Substitutions in an antibody Fv designed against archaeal ribosomal protein eS24

Target, small ribosomal subunit protein eS24: MEIEVVSERNNPLLRRVELRIRVEHKGKKTPTRDEVREAIAKIKKVQKDRVIVDYLHSEFGWGVSRGYVKIYDTKKDALEIEEEHILIRNGLIEKKEG

Starting Fv: VH: QVQLVQSGAEVKKPGSSVKVSCKASGGSINRSLLSWVRQAPGQGLEWMGWIIPKRGKPNYAQKFQGRVIITADESSNTAYMELNSLKSEDTAVYYCAKAPDYDPKDRYDDGYLYLEIWGQGTMVTVSS VL: DIVLTQTPLSLPVSLGDQASISCRSSQSLDEYDEDELLHWYLQKPGQSPKLLIYKVSNRASGVPDRFSGSGSGTDFTLKISRVEAEDLGVYFCSQEDNNPRLTFGAGTKLELK

Structure prediction before any mutation:
């Protein structure tokens, strides 16, 4: 799996950096959100719990995916700002019946 | 409705400093970004910098780095722009302007910086 | 740095004319599913600038239907379907970069013939 950061935007009002990424995984299955989070955390030298994958979309079966990734200033910021269903999909919180 | 009211016109000598105030009413400055934009006579608009008052950390245009200080006082709901080492080329109208308040619960409100509300402007004249 | 080039710099019109103002960006603004952060302001004589259009095509509150924005990539247009006397002034395009920082075009003066 190889990741290219194709754009990077600072969003100071939402306390995050917003990445558009391209993921090459030719000959392999589409990577999970968790695999992408770990790879981005390594590339950006940040803790994994600051990294949220909003979406990953596969393209045409060429072993390429496009992604939108948010890196919050802190885990607390992610928990405060990000939508609950996005947090659940990224494993930062568990789904609970209230 | 938020309104921005700026301090009055100033006449300054070269080498001095000016501090322009921008007071908000009808809403808090803490939920958005404020920018300072200047306009020399007969010229276009030039962005100087912004501040997020709640965070207190400004971002300056490279041209003004080292000469401009942008601050905010939450208790008085007022932002300030100080420009040091004034030159005749700094003669301009100085505007404060406010981006929309952000709402993290709105899926489509991604914290953009377009300037929705503008102050009346403050003329600063630098002459010997 | 992104440079915005407005054309024309001066646009003489008669009242009731359609007017069209161009803003060209030195770099494409429509990459990788990002919003295009191109905005338009009007400064009437003796007044502060006012927001007209944000994110290419969205009219700000209170802006009449005769104003419309369009475009993508590097080429953006502001149109006025029927110019009224209150529309005279200088129009600026603006963009947000990734830092973020703001930049403005040089302006287009809409004036009577």
């Amino acid at each position: 799996m190889e990741i290219e950061v194709v754009s990077e935007r600072n969003n100071p009002l939402l306390r995050r950096v917003e990445l558009r990424i391209r993921v090459e995984h030719k000959g392999k299955k589409t990577p999970t959100r968790d695999e992408v989070r770990e790879a981005i955390a390594k590339i950006k030298k940040v803790q994994k719990d600051r990294v949220i994958v909003d979406y990953l979309h596969s393209e045409f079966g060429w072993g390429v995916s496009r992604g939108y990734v948010k890196i919050y200033d802190t885990k607390k910021d992610a928990l405060e700002i990000e939508e609950e269903h996005i947090l659940i999909r990224n494993g930062l919180i568990e789904k609970k019946e209230g | 409705q938020v309104q921005l009211v700026q301090s009055g016109a100033e006449v300054k000598k070269p080498g001095s400093s000016v501090k322009v105030s921008c007071k908000a009413s009808g809403g808090s400055i803490n939920r958005s970004l404020l920018s300072w934009v200047r306009q020399a006579p007969g010229q276009g608009l030039e962005w100087m910098g912004w501040i997020i008052p709640k965070r207190g950390k400004p971002n300056y245009a490279q041209k003004f780095q080292g000469r401009v200080i942008i601050t905010a006082d939450e208790s008085s709901n007022t932002a300030y722009m100080e420009l040091n080492s004034l030159k005749s080329e700094d003669t301009a109208v100085y505007y404060c302007a406010k981006a929309p308040d952000y709402d993290p619960k709105d899926r489509y409100d991604d914290g953009y910086l377009y300037l929705e509300i503008w102050g009346q402007g403050t003329m600063v004249t630098v002459s010997s | 740095d992104i440079v915005l080039t407005q054309t024309p710099l001066s646009l003489p019109v008669s009242l009731g004319d359609q007017a069209s103002i161009s803003c060209r960006s030195s770099q494409s603004l429509d990459e990788y599913d990002e919003d295009e952060l191109l905005h338009w302001y009007l400064q009437k004589p003796g007044q502060s600038p006012k927001l007209l259009i944000y994110k290419v095509s969205n009219r700000a509150s209170g802006v009449p239907d005769r104003f419309s924005g369009s475009g993508s990539g590097t080429d953006f247009t502001l149109k006025i379907s029927r110019v009224e006397a209150e529309d005279l002034g200088v129009y600026f395009c603006s963009q947000e970069d990734n830092n973020p920082r703001l930049t403005f075009g040089a302006g287009t003066k809409l004036e009577l013939k």

The site centers on the target's Pro12–Leu14 loop and its flanking strands, which carry Arg9, Arg15 and Arg20. The starting heavy chain (HC) covers the loop, while the light chain (LC) lies along Val6–Asn10 and Arg20. Binder residues are prefixed HC or LC, and unprefixed residues belong to the target. Numbering is sequential along each chain and follows no antibody scheme. All structures and binding effects described here are computed, not measured.

1. The first mutant combines HC Ile52Asn and HC Arg107Ser. In the template (the best design so far, initially the starting Fv), HC Ile52 of CDR-H2 rests against Pro12 and Leu13, and HC Arg107 of CDR-H3 forms a salt bridge with Asp54 near Lys70. In terms of predicted binding, the pair makes the Fv far inferior to the template. The mutant cannot be placed reliably on the target. A polar side chain may suit the hydrophobic loop poorly, but the two effects cannot be separated.

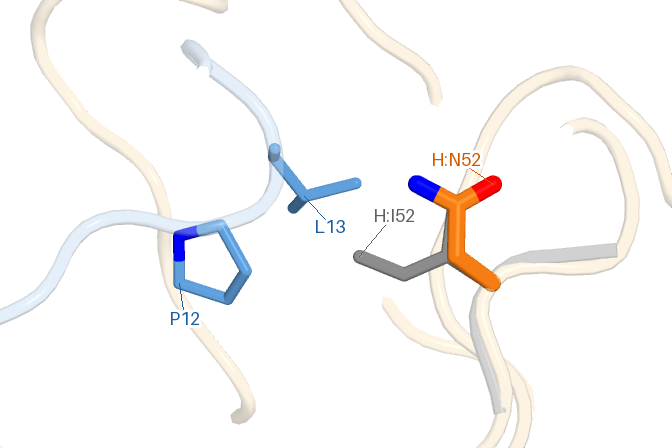
HC Ile52Asn beside target Pro12 and Leu13, overlaid on the template pose, with the old side chain gray, the new one orange and target residues blue. Here and below, any dashes link polar atoms that lie close in one sampled model; the text follows the consensus of the predictions, so the two can differ.

2. HC Arg107Trp and HC Tyr112Val replace the partner of Asp54 and a CDR-H3 tyrosine that grazes Leu13. Once they are made, the modelled interaction is undermined. No dependable pose emerges, so contacts cannot explain the loss.

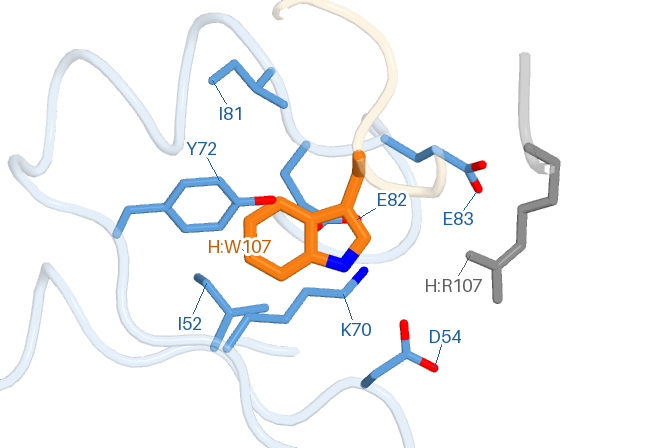
HC Arg107Trp overlaid on the template pose, near target Asp54, Lys70 and Glu83.

3. HC Leu33Tyr alters a CDR-H1 residue that lies against Leu13. The mutant is predicted to engage the target more strongly than the template does, and becomes the new template. The tyrosine keeps the Leu13 contact, HC Tyr102 reaches Leu14, and LC Asp33 gains a salt bridge with Arg66, although HC Asp110 nears the like-charged Glu18. The larger ring may seat the loop better.

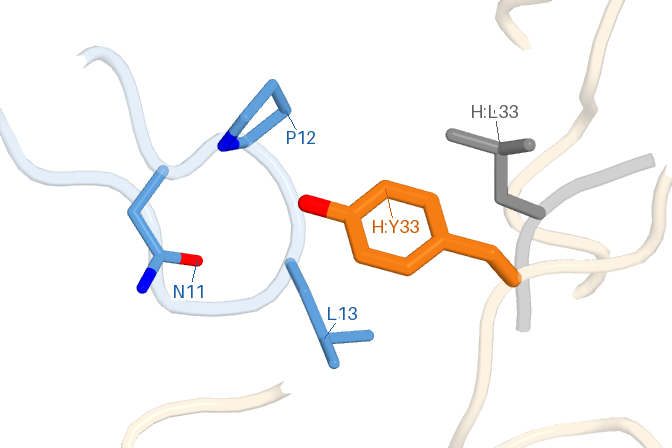
HC Leu33Tyr with target Asn11, Pro12 and Leu13.

4. HC Trp50Phe shrinks the CDR-H2 ring covering Pro12, and HC Arg107Asp reverses a charge that now only brushes Glu83. The mutant's computed binding underperforms the template's by a wide margin. Its pose is uncertain; reduced cover for Pro12 and repulsion from Glu83 are both possible causes.

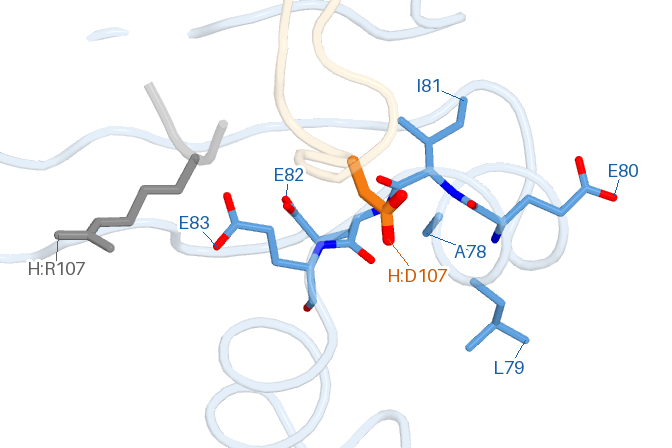
HC Arg107Asp overlaid on the template pose, beside target Ala78 through Glu83.

5. HC Arg55Lys changes a CDR-H2 residue pressed against the like-charged Arg15, and LC Glu96Lys changes a CDR-L3 residue in marginal contact with Arg9. According to the prediction, the mutant binds far worse than the template. No reliable contacts can be assigned, though removing an acid near Arg9 may contribute.

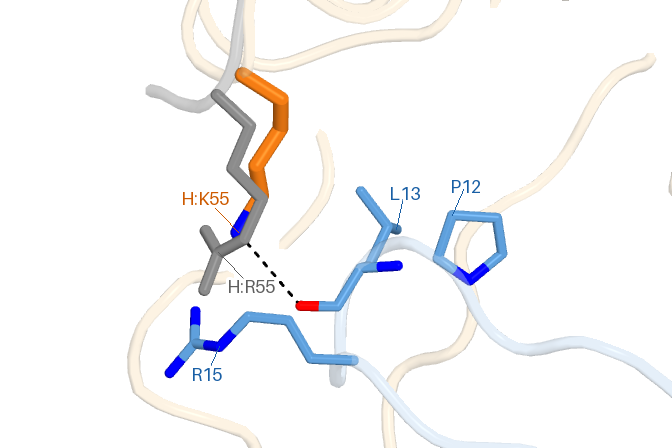
HC Arg55Lys with target Pro12, Leu13 and Arg15.

6. HC Asp106Tyr and HC Gly111Phe add two rings to CDR-H3, where the aspartate skims Glu83 and the glycine skims Leu13 and Leu14. For binding, the pair is expected to make the Fv far inferior to the template. HC Tyr106 finds no lasting partner. HC Phe111 contacts both leucines and forms a backbone hydrogen bond to Arg9, but HC Asp110 loses its bonds to Asn11 and Arg16. Replacing the flexible glycine may distort the neighboring backbone.

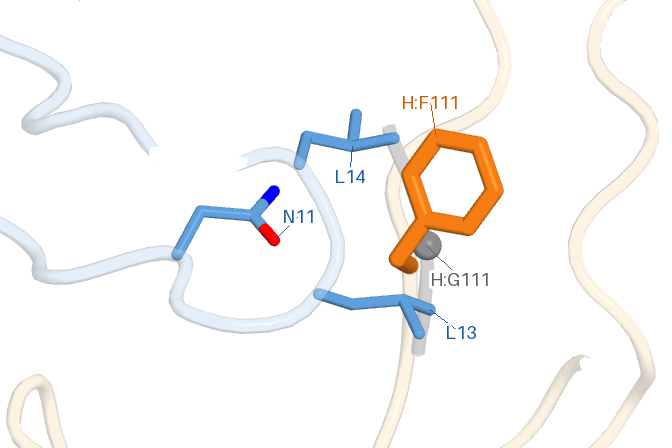
HC Gly111Phe with target Asn11, Leu13 and Leu14.

7. HC Tyr33Ile exchanges the ring on Leu13 for a branched aliphatic group. Once it is made, the predicted interaction is severely undermined. Isoleucine still meets Leu13, but HC Asp110 loses its Arg16 salt bridge and LC Tyr32 leaves Arg20. Since tyrosine surpasses both leucine and isoleucine, its size or shape probably matters beyond hydrophobicity alone.

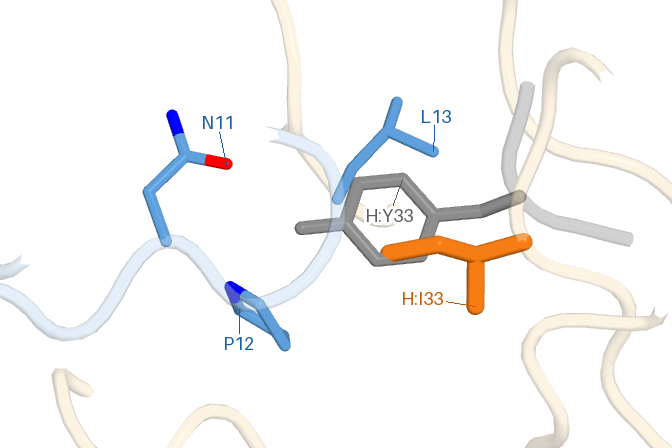
HC Tyr33Ile with target Asn11, Pro12 and Leu13.

8. HC Arg55Tyr replaces the arginine lying against Arg15, and LC Leu37Arg replaces a CDR-L1 leucine that scarcely reaches Arg9. In the model, this mutant engages the target more strongly than the template does, and both substitutions are carried forward. HC Tyr55 stays against Arg15 without the charge repulsion, while LC Arg37 lies along Arg9 despite their like charges, as flat guanidinium groups can. Either change could supply the gain.

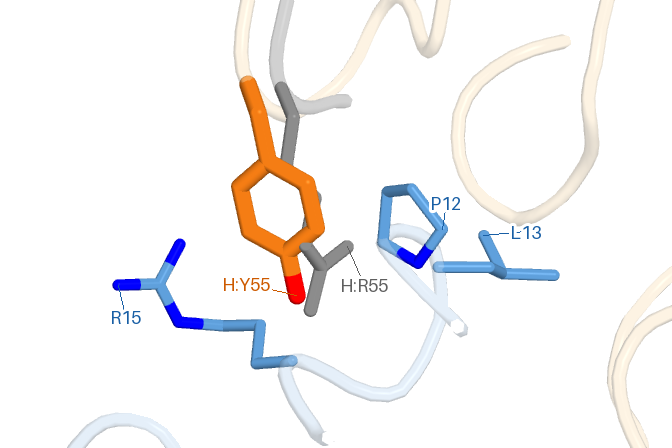
HC Arg55Tyr with target Pro12, Leu13 and Arg15.

9. LC Glu31Leu removes a CDR-L1 carboxylate paired with Arg9. The mutant's predicted binding parallels that of the template, which is retained. The leucine only grazes Ser7, Arg9 and Arg20, suggesting that this salt bridge adds little.

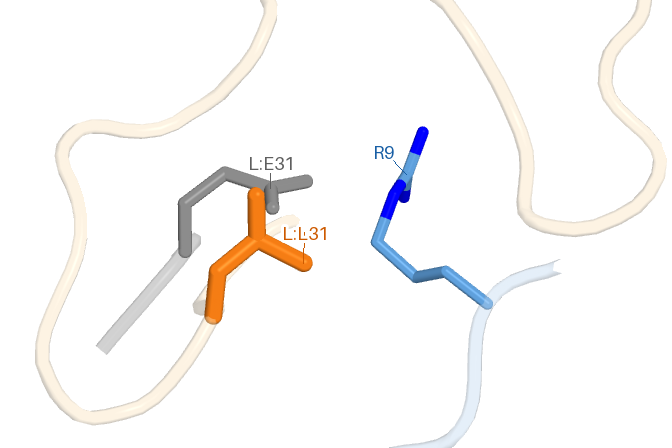
LC Glu31Leu with target Arg9.

10. HC Asp110Thr is combined with LC Arg37Gln. The aspartate bonds to Asn11 through its backbone and pairs with Arg16 near Glu18; the arginine rests on Arg9. According to the prediction, the mutant binds worse than the template. HC Thr110 keeps only the backbone bond, LC Gln37 makes no persistent contact, and LC Glu31 and LC Asp97 lose their bonds to Arg9. Loosening around Arg9 is a plausible cause, though neither substitution is isolated.

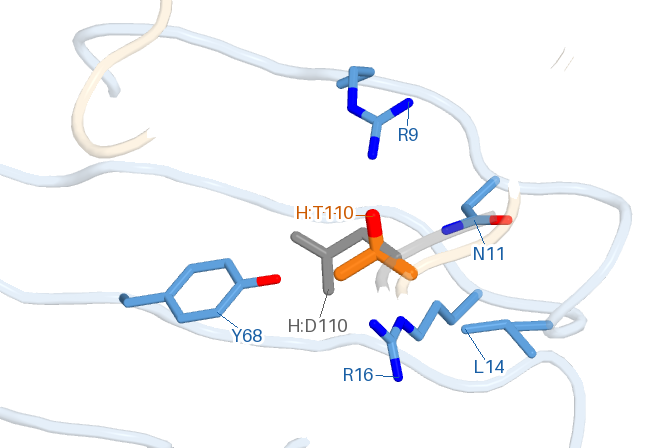
HC Asp110Thr with target Arg9, Asn11, Arg16 and Tyr68.

11. HC Tyr102Val alters a CDR-H3 residue on Leu13 and Leu14, and LC Tyr32Phe alters a CDR-L1 residue on Val6, Arg20 and Arg66. In terms of computed binding, the pair leaves the Fv about on par with the template and is not adopted. HC Val102 keeps both leucine contacts, LC Phe32 shifts to Arg9, and the CDR-L1 acids lose salt bridges to Arg9, Arg20 and Arg66. CDR-L1 appears to tolerate rearrangement.

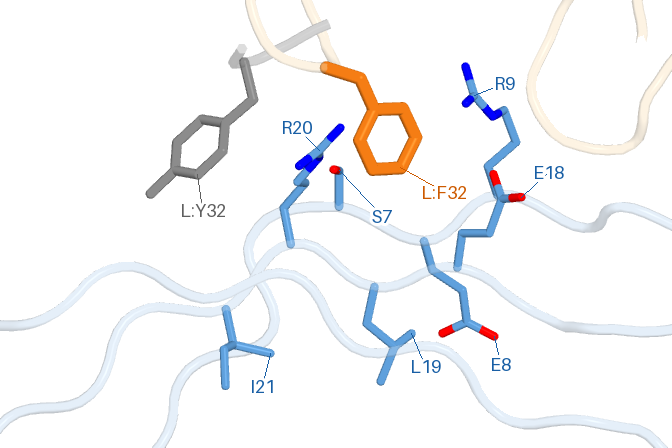
LC Tyr32Phe with target Ser7, Arg9, Glu18 and Arg20.

12. HC Tyr108Lys changes a CDR-H3 residue with no stable target contact, and HC Asp110Arg reverses the charge beside Asn11, Arg16 and Glu18. Once both are made, the predicted interaction is strengthened, and this mutant becomes the template. HC Lys108 remains unengaged. HC Arg110 keeps the backbone bond to Asn11 and both rests on and hydrogen-bonds to Tyr68, despite the nearby Arg9 and Arg20. The HC Gly111 backbone bonds to Arg9, and LC Asp33 switches from Arg66 to Arg20. The reach to Tyr68 may explain the gain, but HC Lys108 could also contribute.

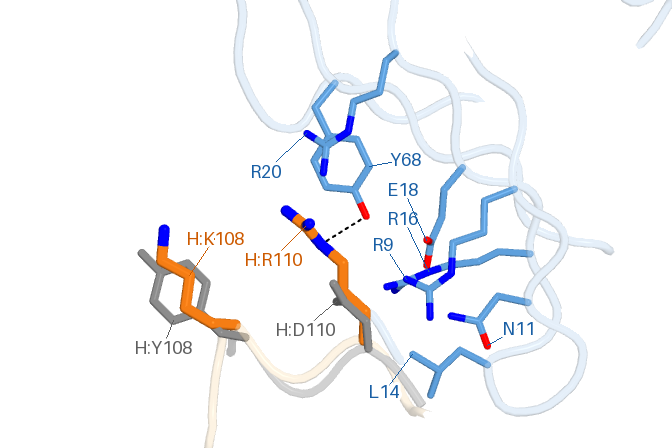
HC Asp110Arg and HC Tyr108Lys with target Arg9, Asn11, Glu18, Arg20 and Tyr68.

13. HC Arg31Lys alters a CDR-H1 residue in glancing contact with Leu13. The mutant is expected to engage the target about as strongly as the template, which stands. Lysine makes the same faint contact, consistent with a peripheral position.

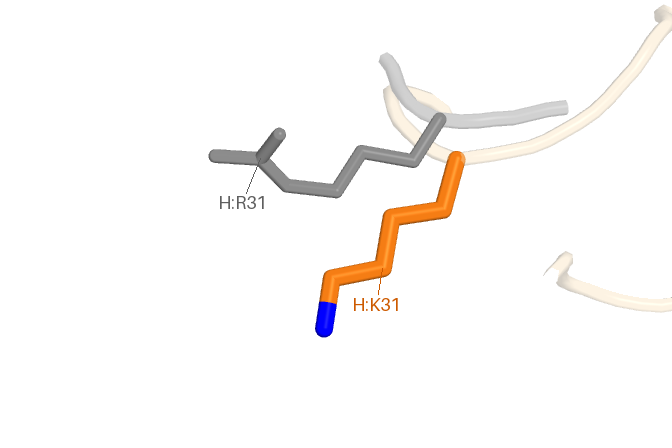
HC Arg31Lys, with no target residue near enough to be drawn.

14. HC Arg107Tyr replaces an arginine now lying against Glu83 in a salt bridge, and LC Arg37Asp reverses the charge alongside Arg9. The mutant's modelled binding underperforms the template's. HC Tyr107 still touches Glu83 but cannot form the ion pair, LC Asp37 trades close packing on Arg9 for a salt bridge, and HC Arg110 leaves Tyr68. The new salt bridges, including those from LC Glu31 and LC Glu34, apparently fail to offset these losses.

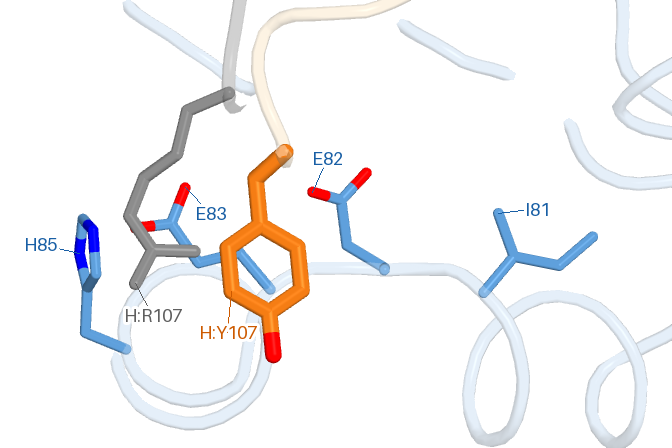
HC Arg107Tyr with target Ile81, Glu82, Glu83 and His85.

15. LC Asp33Lys reverses a CDR-L1 charge that pairs with Arg20 and accepts a hydrogen bond from target Tyr55. According to the prediction, the mutant binds much as the template does, and it is not kept. The lysine has no settled partner and HC Arg110 loses its hydrogen bond to Tyr68. However, LC Tyr32 regains Arg66 and LC Glu96 pairs with Arg9, which may compensate.

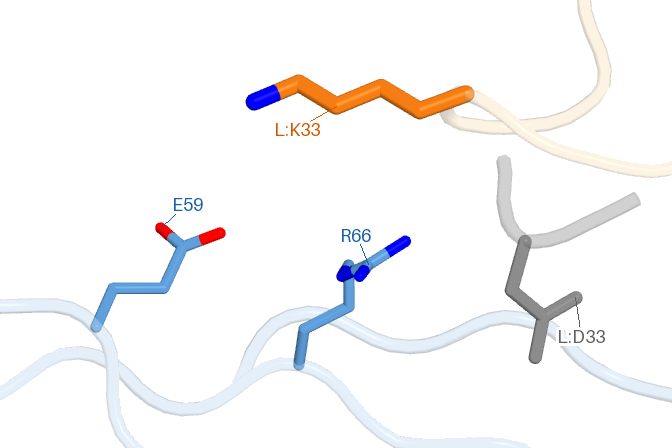
LC Asp33Lys with target Glu59 and Arg66, the template overlaid on the mutant's pose.

16. HC Ile52Val shortens the side chain on Pro12 and Leu13. LC Asn98Ala truncates a CDR-L3 residue that contacts Glu8 and Arg9 and hydrogen-bonds to the Glu8 and Asn10 backbones. In predicted binding, the pair leaves the Fv roughly on par with the template, which is retained. HC Val52 keeps only Leu13, while LC Ala98 loses Glu8 but keeps Arg9 and the backbone pairing with Asn10. Other hydrogen bonds shift, with HC Tyr33 gaining one to the Leu13 backbone. The remaining hydrophobic and backbone contacts may suffice.

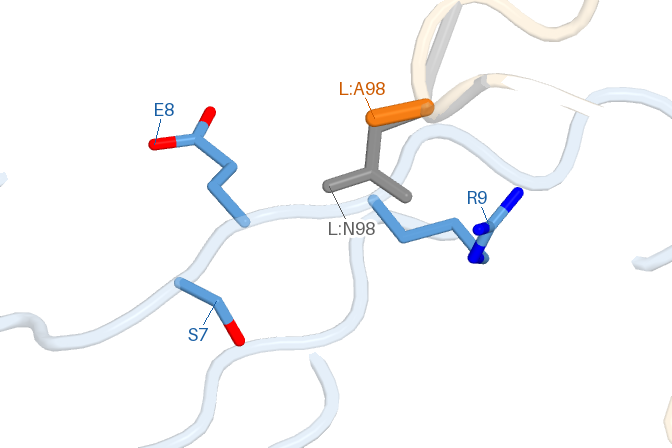
LC Asn98Ala with target Ser7, Glu8 and Arg9.

The best design is mutant 12, which is predicted to bind far better than the starting Fv and has a confidently modelled interface. It carries HC Leu33Tyr, HC Arg55Tyr, HC Tyr108Lys, HC Asp110Arg and LC Leu37Arg.

Final Fv: VH: QVQLVQSGAEVKKPGSSVKVSCKASGGSINRSYLSWVRQAPGQGLEWMGWIIPKYGKPNYAQKFQGRVIITADESSNTAYMELNSLKSEDTAVYYCAKAPDYDPKDRKDRGYLYLEIWGQGTMVTVSS VL: DIVLTQTPLSLPVSLGDQASISCRSSQSLDEYDEDERLHWYLQKPGQSPKLLIYKVSNRASGVPDRFSGSGSGTDFTLKISRVEAEDLGVYFCSQEDNNPRLTFGAGTKLELK

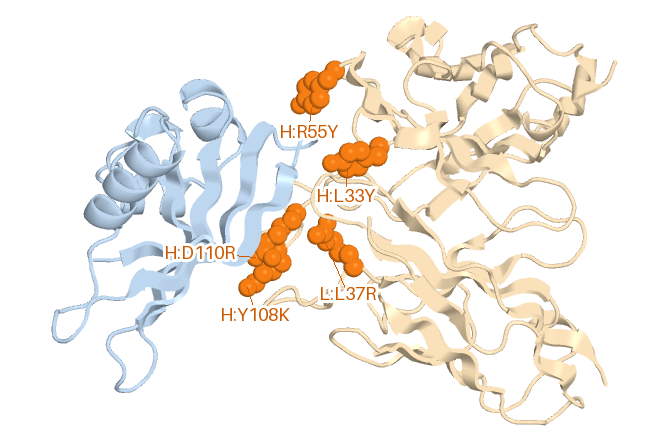
The final complex, with the target pale blue, the Fv pale orange and side chains that differ from the start as orange spheres.

The predictions favor an aromatic and aliphatic surface around Pro12–Leu14, formed by HC Tyr33, HC Trp50, HC Ile52, HC Tyr102 and LC Pro100. HC Tyr33 is the only gain traced to a single substitution, and valine appears acceptable at HC 52 and HC 102. On the evidence of paired substitutions, they also favor tyrosine at HC 55 against Arg15, and arginine at HC 110, HC 107 and LC 37 to reach Tyr68, Glu83 and Arg9, respectively. Backbone hydrogen bonds from HC 110, HC 111, LC 98 and LC 99 hold the Arg9–Asn11 strand.

Although the site is rich in arginine, the acids at LC 31 and LC 33 are individually dispensable, and close packing seems to matter more than simply matching charges. The predictions disfavor isoleucine at HC 33. Less certainly, because each is tested in a pair, they disfavor a polar residue at HC 52, a smaller ring at HC 50, bulk at HC 111, lysine at LC 96, and loss of arginine at HC 107 or LC 37.